Nanobody design against a PPM-type phosphatase domain

The target was a PPM-type phosphatase domain-containing protein, of which the sequence used may be a single domain. Its binding site was made mostly of loops, with contributions from helices and strands. The binder was a nanobody of 126 residues. All structures and outcomes described here were computed, and none was measured in an experiment.

Target sequence: MDIGFRTDKGRMRSNNEDACYVMPRDRVFVIADGVGGSNSGEIASRTAVTGIIDYVDRHPVDALKTPGQIHQYFDTCVREINFRVLENSRRFEQNRGMATTVVIAFIRKNKMYVTNVGDSRAYVYRKGRLEQITEDHTYVNSLVKAGVITEKEAESHENKNMITRAVGAEPKIESDFFIAPVMKDDIILLCTDGLYGEVKKNDIVSKLSEGKTMGDTCYDLIEMANMNGGNDNITIICLKITEDDLDE

Starting nanobody: QVQLVESGGGLVQAGDSLRLSCAASGRTFSDYFYAWFRQAPGKEREFVAAILAPGGITYYADSVRGRFTISKDNAKNTVNLRMNSLKSEDTAIYYCAAMKAREGRLISSPVYYDYWGQGTQVTVSS

Here is the predicted structure of the unmutated complex.
């Protein structure tokens, strides 16, 4: 597996409230986009990521055998990190209202298992096509699903940044769970809205098709997001699937 | 700017229904997103329900989903919360809140709501 990951503050923000982590041996990959005032989003995203690392360390993924077990494992993981972020928000007044998005990708054999809360995204790039696996937990996506606005109108909507679910926002959390097949030469893209809000889908596809290393691909995508405005924190994980990855 | 006044609280038995109303006055009612929050003694203020315009999309906390219904009446400038199948755990002060549509980042976070009512007490006895 060729693994690239990179996070960048962007050009306009005073700090970076995104977080990411790669666990290559466990085949677990995490991205988070923190929200809140006074740098509390940074605390939220880092608390969630470290909580996931601790959870995976305490509960080895090797024991998981079925999709149902994988679903329950990551559902429990999300509930635990939700409690950690919420409890941390109560310790300090400046952390009140902090929350974070989370995307967790887990690769076992020829499948990817994705757990999502919020508007960070997982995609699969295959043979020139980029398909979003996750569904955004946003107000505008609710409007699109209800037929009130088009997907095009959602991209420029005044409230396009309003999320409807986040880790640490409420005592109970409901995550989404997706299963996608993976094949040799697939590129898995995990990203925050700092990428997809600044870089058009066709330009992402163009960069993914260049055949560079995933490290160089992440650098190029961040550079493009910054050239297009860099209005938000930008965080990316790129995974290129090899033949040997499909047997594990 | 908007001013919010809650009404309809009271003492009820478990399993009963109750309807809260929030009267909104001041600027245009439709410029804001509205929510109900609640605070039980010794606990943090928690999200209950929101109604967003345009489209009238509604959101509910898991603890009230299927039991509570938020609605709004643009003619009367009111936001209503119908509470069915009440439990002792629903005992709290209920607050109406308003958020400017352009500035919200998270529907369920109280930090994005700029305007708050004084609250109305709901007590559910077993």
């Amino acid at each position: 597996m060729d693994i690239g990951f990179r996070t960048d503050k962007g050009r306009m923000r005073s700090n970076n409230e995104d977080a990411c982590y790669v666990m290559p041996r466990d085949r677990v990959f995490v991205i988070a986009d923190g929200v809140g005032g006074s740098n509390s989003g940074e605390i939220a995203s880092r608390t969630a990521v470290t909580g996931i690392i601790d959870y995976v360390d305490r509960h080895p993924v090797d024991a998981l055998k079925t999709p149902g077990q994988i679903h329950q494992y990551f559902d429990t993981c999300v509930r635990e990190i939700n409690f950690r972020v919420l409890e941390n928000s109560r310790r300090f007044e400046q952390n009140r209202g902090m929350a974070t998005t989370v995307v967790i990708a887990f690769i076992r054999k020829n499948k990817m298992y994705v757990t999502n809360v919020g508007d960070s995204r997982a995609y699969v790039y295959r043979k020139g096509r980029l398909e979003q696996i996750t569904e955004d937990h946003t107000y505008v996506n609710s409007l699109v699903k209800a037929g009130v606005i088009t997907e095009k109108e959602a991209e420029s909507h005044e409230n396009k940044n309003m999320i409807t679910r986040a880790v640490g926002a409420e005592p109970k959390i409901e995550s989404d769970f997706f299963i996608a097949p993976v094949m040799k030469d697939d590129i898995i893209l995990l990203c925050t809205d700092g990428l997809y809000g600044e870089v058009k889908k066709n330009d992402i596809v163009s960069k993914l098709s260049e055949g560079k290393t995933m490290g160089d691909t992440c650098y190029d995508l961040i550079e493009m997001a910054n050239m297009n405005g860099g209005n938000d924190n930008i965080t990316i994980i790129c995974l290129k699937i090899t033949e040997d990855d499909l047997d594990e | 700017q908007v001013q919010l006044v809650e009404s309809g609280g009271g003492l009820v038995q478990a399993g009963d229904s109750l309807r809260l109303s929030c009267a909104a006055s001041g600027r245009t009612f439709s410029d804001y997103f509205y929510a109900w929050f609640r605070q039980a003694p010794g606990k943090e203020r928690e999200f209950v329900a929101a109604i967003l315009a345009p489209g009238g999309i509604t959101y509910y906390a898991d603890s009230v989903r299927g039991r509570f219904t938020i609605s709004k009446d643009n003619a009367k400038n009111t936001v209503n919360l119908r509470m069915n199948s009440l439990k002792s755990e629903d005992t709290a002060i209920y607050y109406c809140a308003a958020m400017k549509a352009r500035e919200g980042r998270l529907i369920s976070s109280p930090v994005y709501y700029d305007y708050w009512g004084q609250g109305t007490q709901v007590t559910v006895s077993s």

Residues are numbered sequentially along each chain, not by an antibody scheme. At the start, the binder's CDR3 lay along target residues E158 to A166, with the backbones of R105 and I107 hydrogen bonded to that of target I163. CDR2 faced the target helix bearing Y139, S142 and L143, while F33 of CDR1 packed against target Y139, N159 and M162. Each variant was built on the running best, initially this starting design.

The first variant, R102Y/Y112I, altered CDR3, where R102 packed against target E158 and Y112 grazed target G36. In our computational screen, it was predicted to weaken binding. No reliable pose emerged, so the contacts could not explain the loss or assign it to either change. The starting design was kept.

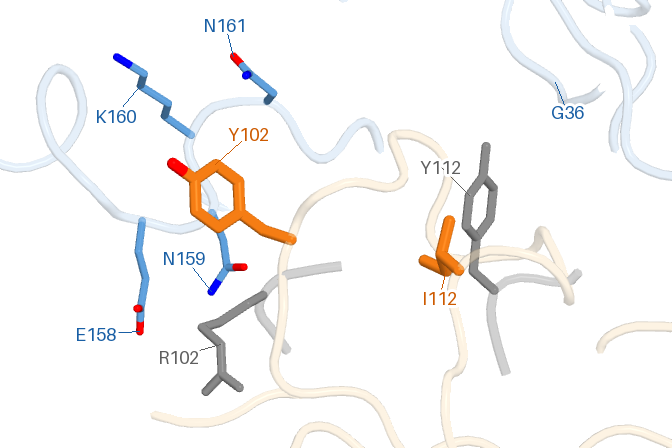
R102Y/Y112I near target G36, E158 and N159, with old side chains in gray, new ones in orange and target residues in blue. The close-ups each come from a single predicted structure, whose polar contacts are dashed; only those that persist from model to model count as bonds in the text.

Consider L52P/P54I, in CDR2. L52 packed against target Y139, and the backbone of P54 hydrogen bonded to the same tyrosine. Relative to the running best, the predicted affinity was raised. P52 preserved the packing, whereas I54 only brushed Y139 and binder Y59 lost its hydrogen bond to target S142. The gains lay in CDR3, where R105 shed a close approach to the like-charged target R13, formed salt bridges with target D33 and D119, and packed against V35. Moving the proline may have reshaped CDR2 and let the nanobody seat its arginine better. Both changes were carried forward.

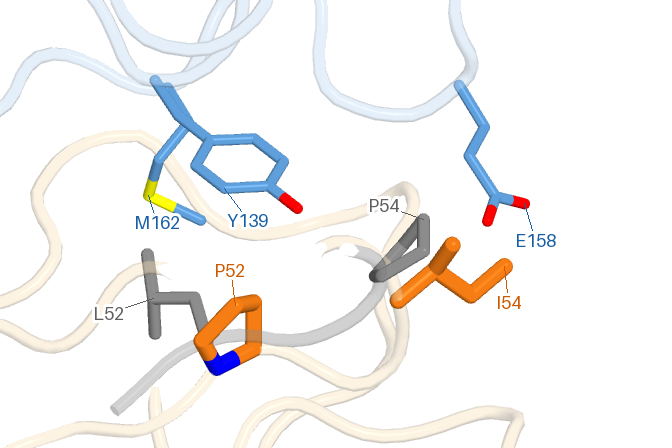
L52P/P54I with target Y139, E158 and M162.

P52F/Y59H replaced two CDR2 residues that packed against target Y139, with Y59 also resting on target T164. In the model, it made the binder less sticky toward the target. F52 still packed against Y139, and binder I107 gained contact with T164. H59 hydrogen bonded to the T164 backbone but lost the tyrosine's packing. The new bond may have been poor compensation for the larger ring, or CDR2 may have missed its proline. Neither change was kept.

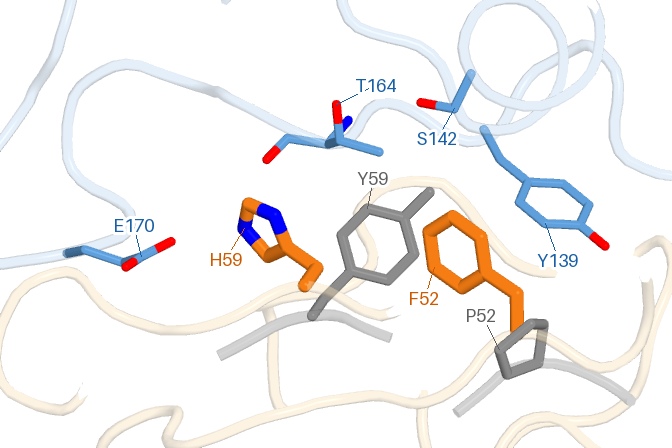
P52F/Y59H with target Y139, S142 and T164.

L106I/S108W lay in CDR3. L106 packed against target I163 and A166, while S108 lightly touched target A169 and E170. The pair was predicted to weaken binding greatly, gave no dependable pose and was discarded. Both positions flank I107, whose backbone pairs with the target, so branching near the backbone at 106 or a bulky indole at 108 could have disturbed that pairing.

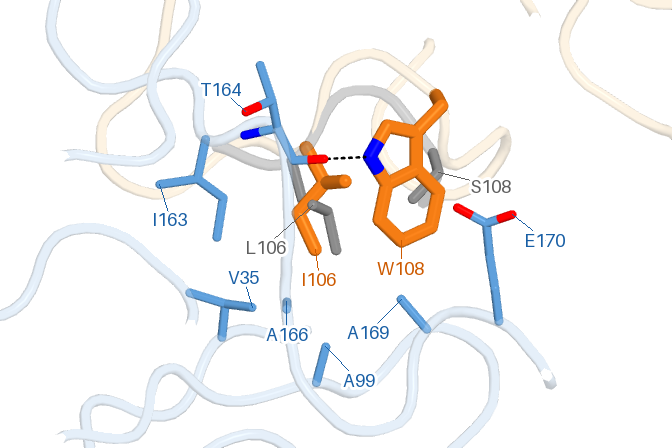
L106I/S108W with target V35, I163, A166, A169 and E170.

Next came R105K/I107L, also in CDR3. R105 made salt bridges with target D33, D119 and D193, packed against V35 and hydrogen bonded to the N161 backbone. I107 packed against target M162, and both residues paired backbones with I163. Computed affinity fell below that of the running best. L107 reproduced the isoleucine's contacts, but K105 kept only the backbone pairing and sat near the positive target R13. The lysine was therefore the likelier cause: its single amino group cannot bridge several carboxylates as readily as arginine's broad guanidinium. The variant was set aside.

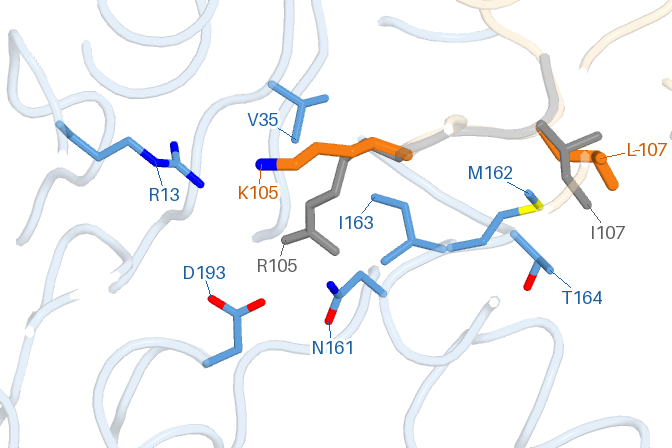
R105K/I107L with target R13, V35, M162, I163 and D193.

G104D/S109D put two acids into CDR3, where G104 skimmed target M162 and S109 hydrogen bonded to the backbone of target G97. It rendered the modelled binder far less sticky toward the target and was dropped. With no trustworthy pose, the cause remained uncertain. An aspartate beside R105 might be repelled by the target's acidic cluster, and one at 109 would lack serine's hydrogen-bond donor.

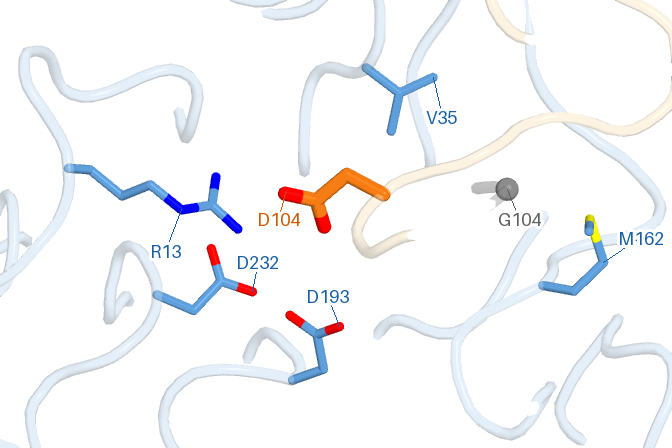
G104D laid onto the earlier design's pose, with target R13, M162, D193 and D232.

In CDR2, I57L/Y59F changed an isoleucine that packed against target S142 and L143 and a tyrosine that packed against target Y139 and T164. The screen predicted essentially unchanged binding. L57 kept its partners and added target A146, F59 matched the tyrosine's packing, and binder I107 reached Y139. This suggested that the ring at 59 mattered more than its hydroxyl. The running best stayed as it was.

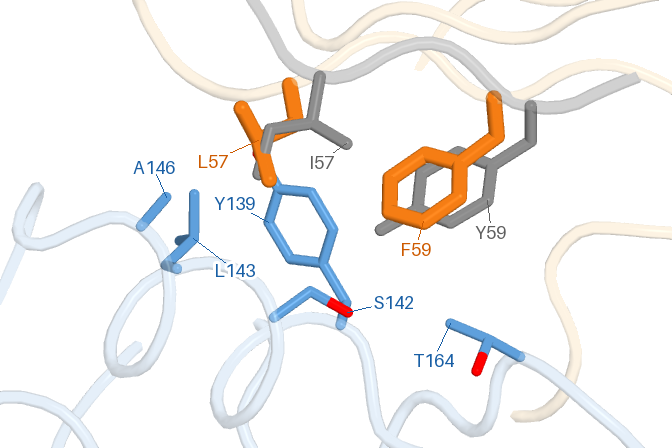
I57L/Y59F with target Y139, S142, L143, A146 and T164.

Consider A53P/R102N. A53, in CDR2, had no steady target contact, and R102, in CDR3, packed against target E158. Relative to the running best, the expected affinity rose. N102 kept that packing and gained a backbone hydrogen bond to target N159, while P53 just touched target Y139. Elsewhere, framework D62 formed a salt bridge with target K172, and binder I107 packed against target T164. The shorter asparagine may have let CDR3 settle closer, and the proline may have stiffened CDR2, but their effects could not be separated. Both were carried forward.

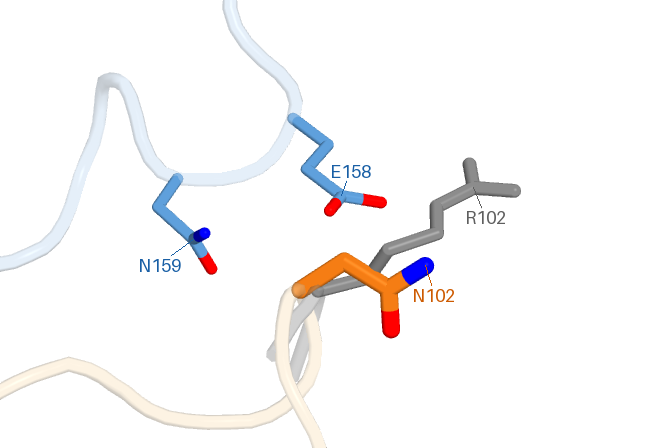
R102N with target E158 and N159.

Y34M/A101P combined a CDR1 position lacking steady target contact with a CDR3 alanine that grazed target E158 and N159. In the model, the binder became no more or less sticky toward the target. M34 made no steady contact either, and P101 touched the same residues just as lightly, consistent with an interface left much as before. The pair was not adopted.

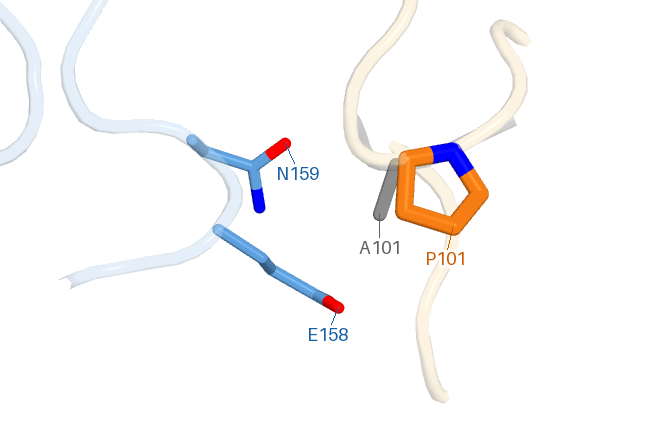
A101P with target E158 and N159.

P53D/Y59D introduced acids into CDR2, where P53 brushed target Y139 and Y59 packed against target Y139 and T164. In our screen, it was predicted to weaken binding severely. It produced no reliable pose and was not kept. A short, charged side chain is plausibly a poor substitute for a ring on this uncharged surface, although losing the proline could also have contributed.

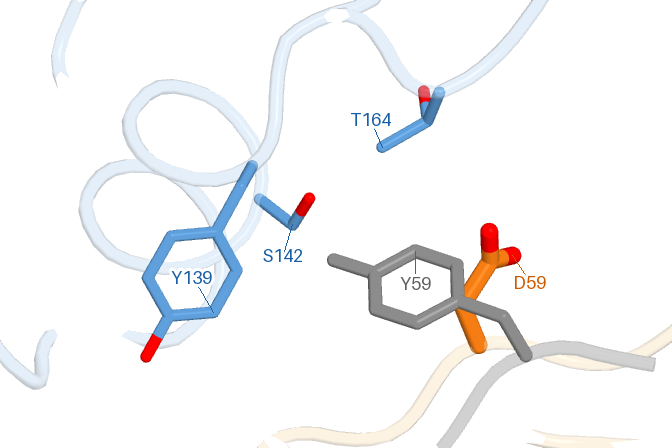
Y59D with target Y139, S142 and T164.

The next variant was I57V/Y112R. I57 of CDR2 packed against target S142 and L143, and Y112 of CDR3 now hydrogen bonded to the backbone of target G36. Predicted affinity dropped far below that of the running best, and the variant was discarded. No pose was dependable enough to show why, but valine has less reach than isoleucine, and arginine replaces a rigid ring with a flexible, charged chain.

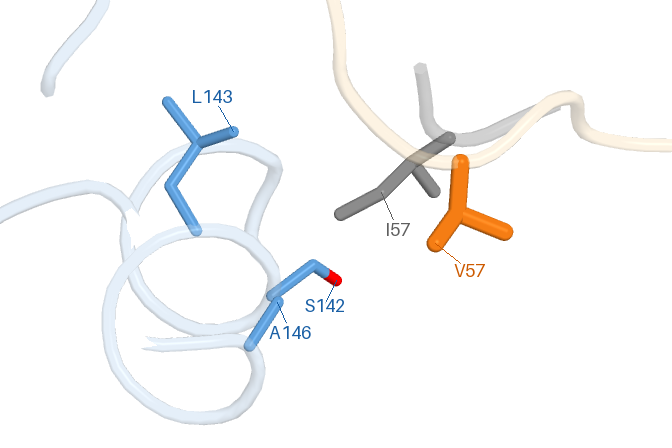
I57V laid onto the earlier design's pose, with target S142, L143 and A146.

A101P/D114N returned to the CDR3 alanine that lightly touched target E158 and N159, this time alongside a CDR3 aspartate with no steady target contact. It made the binder stickier toward the target in the model. P101 still only grazed its neighbors and N114 made no steady contact, so the contacts did not explain the gain. Because A101P had brought no improvement with Y34M, removing the charge at 114 may have helped, or Y34M may have masked a benefit of the proline. Both changes entered the running best.

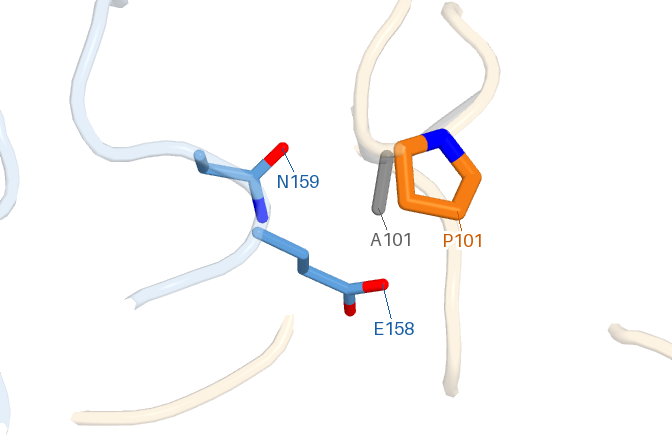
A101P with target E158 and N159.

I57V/Y112H revisited the isoleucine packed against target S142 and L143 and the tyrosine bonded to the target G36 backbone. The pair was predicted to weaken binding. V57 lost L143 and barely reached S142, while H112 made no steady contact. Both side chains appeared too short for their partners. This fitted the earlier loss with I57V, although valine was never tested without a change at 112. The running best was retained.

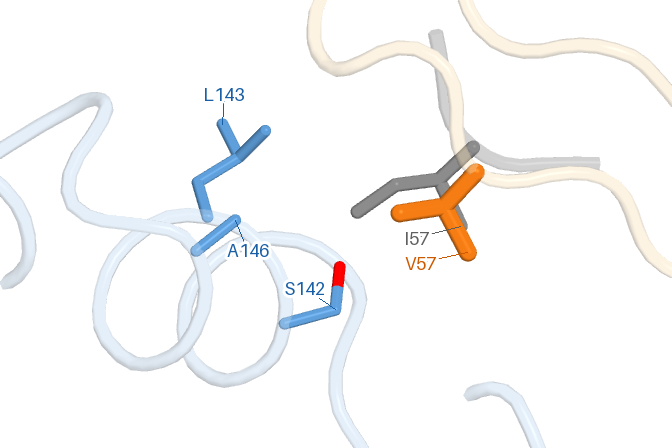
I57V with target S142, L143 and A146.

Consider I57L/P110I, which altered the same CDR2 isoleucine on target S142 and L143, along with a CDR3 proline that skimmed target G97. The computed affinity was neither appreciably raised nor lowered. L57 kept the isoleucine's contacts and added target Y139, I110 packed against target R96, and binder I54 packed against L143. Leucine again seemed an adequate substitute at 57, but the extra packing brought no evident benefit, and neither change was kept.

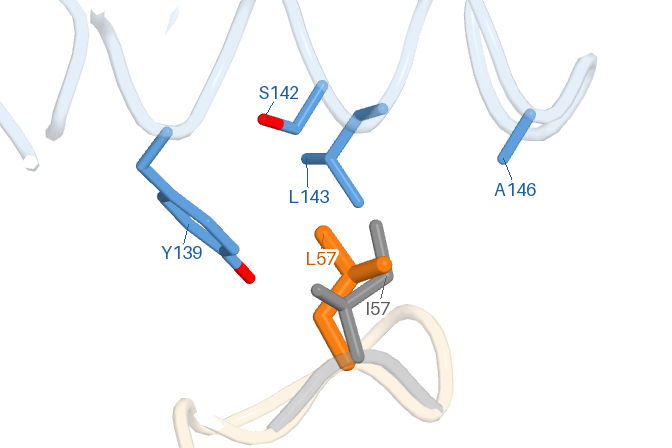
I57L with target Y139, S142, L143 and A146.

G55P/S109I replaced a CDR2 glycine that brushed target L143 and V148 and the CDR3 serine bonded to the target G97 backbone. It left the modelled binder much less sticky toward the target. P55 made no steady contact, and I109 packed against target G97 and A169 but could not form the serine's hydrogen bond. Binder I54 gained packing on L143 and V148, and S108 on E170, yet I54 lost a backbone hydrogen bond to Y139. Binder I107 lost both its packing on M162 and its backbone pairing with I163. Added bulk at 109 or a constrained backbone at 55 probably displaced the loops, trading central hydrogen bonds for peripheral packing. The variant was not retained.

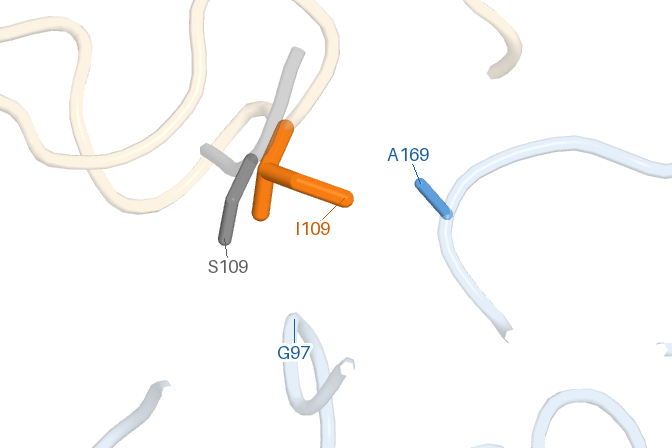
S109I with target G97 and A169.

The best design overall carried L52P/A53P/P54I/A101P/R102N/D114N. It was predicted to bind far better than the starting nanobody, and its interface was modelled with confidence.

Final nanobody: QVQLVESGGGLVQAGDSLRLSCAASGRTFSDYFYAWFRQAPGKEREFVAAIPPIGGITYYADSVRGRFTISKDNAKNTVNLRMNSLKSEDTAIYYCAAMKPNEGRLISSPVYYNYWGQGTQVTVSS

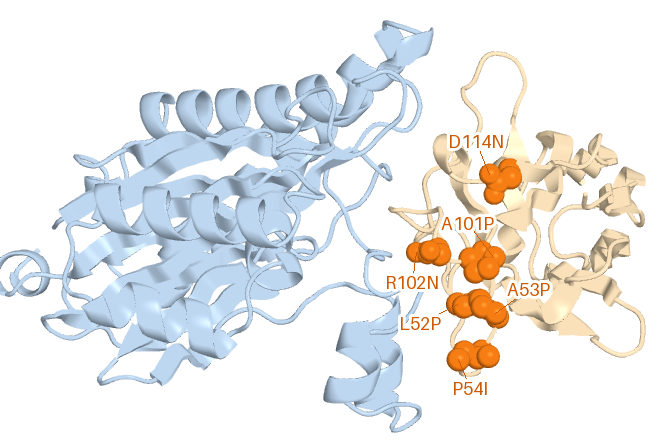
The final complex, with the target in pale blue, the binder in pale orange and side chains that differ from the start as orange spheres.

For this target, the predictions favored a CDR3 whose backbone paired with target I163 at binder positions 105 and 107. They favored arginine at 105 to engage target D33, D119 and D193, followed by aliphatic side chains: L106 against target V35, I163 and A166, and I107 against M162 and T164. Around this core, the preferred residues were asparagine at 102 beside target E158 and N159, serine at 109 for the G97 backbone, and tyrosine at 112 for the G36 backbone.

The target's Y139 helix and its neighbors were best met by largely nonpolar residues: binder F33, the P52, P53 and I54 segment, isoleucine or leucine at 57, and tyrosine or phenylalanine at 59. Framework E44 and D62 supplied salt bridges to target R96 and K172. With the caution that every change was tested in a pair, the predictions argued against lysine at 105, acids at 53, 59, 104 or 109, bulk at 108 or 109, proline at 55, shorter side chains at 57 or 112, and extra packing gained at the expense of the backbone pairing.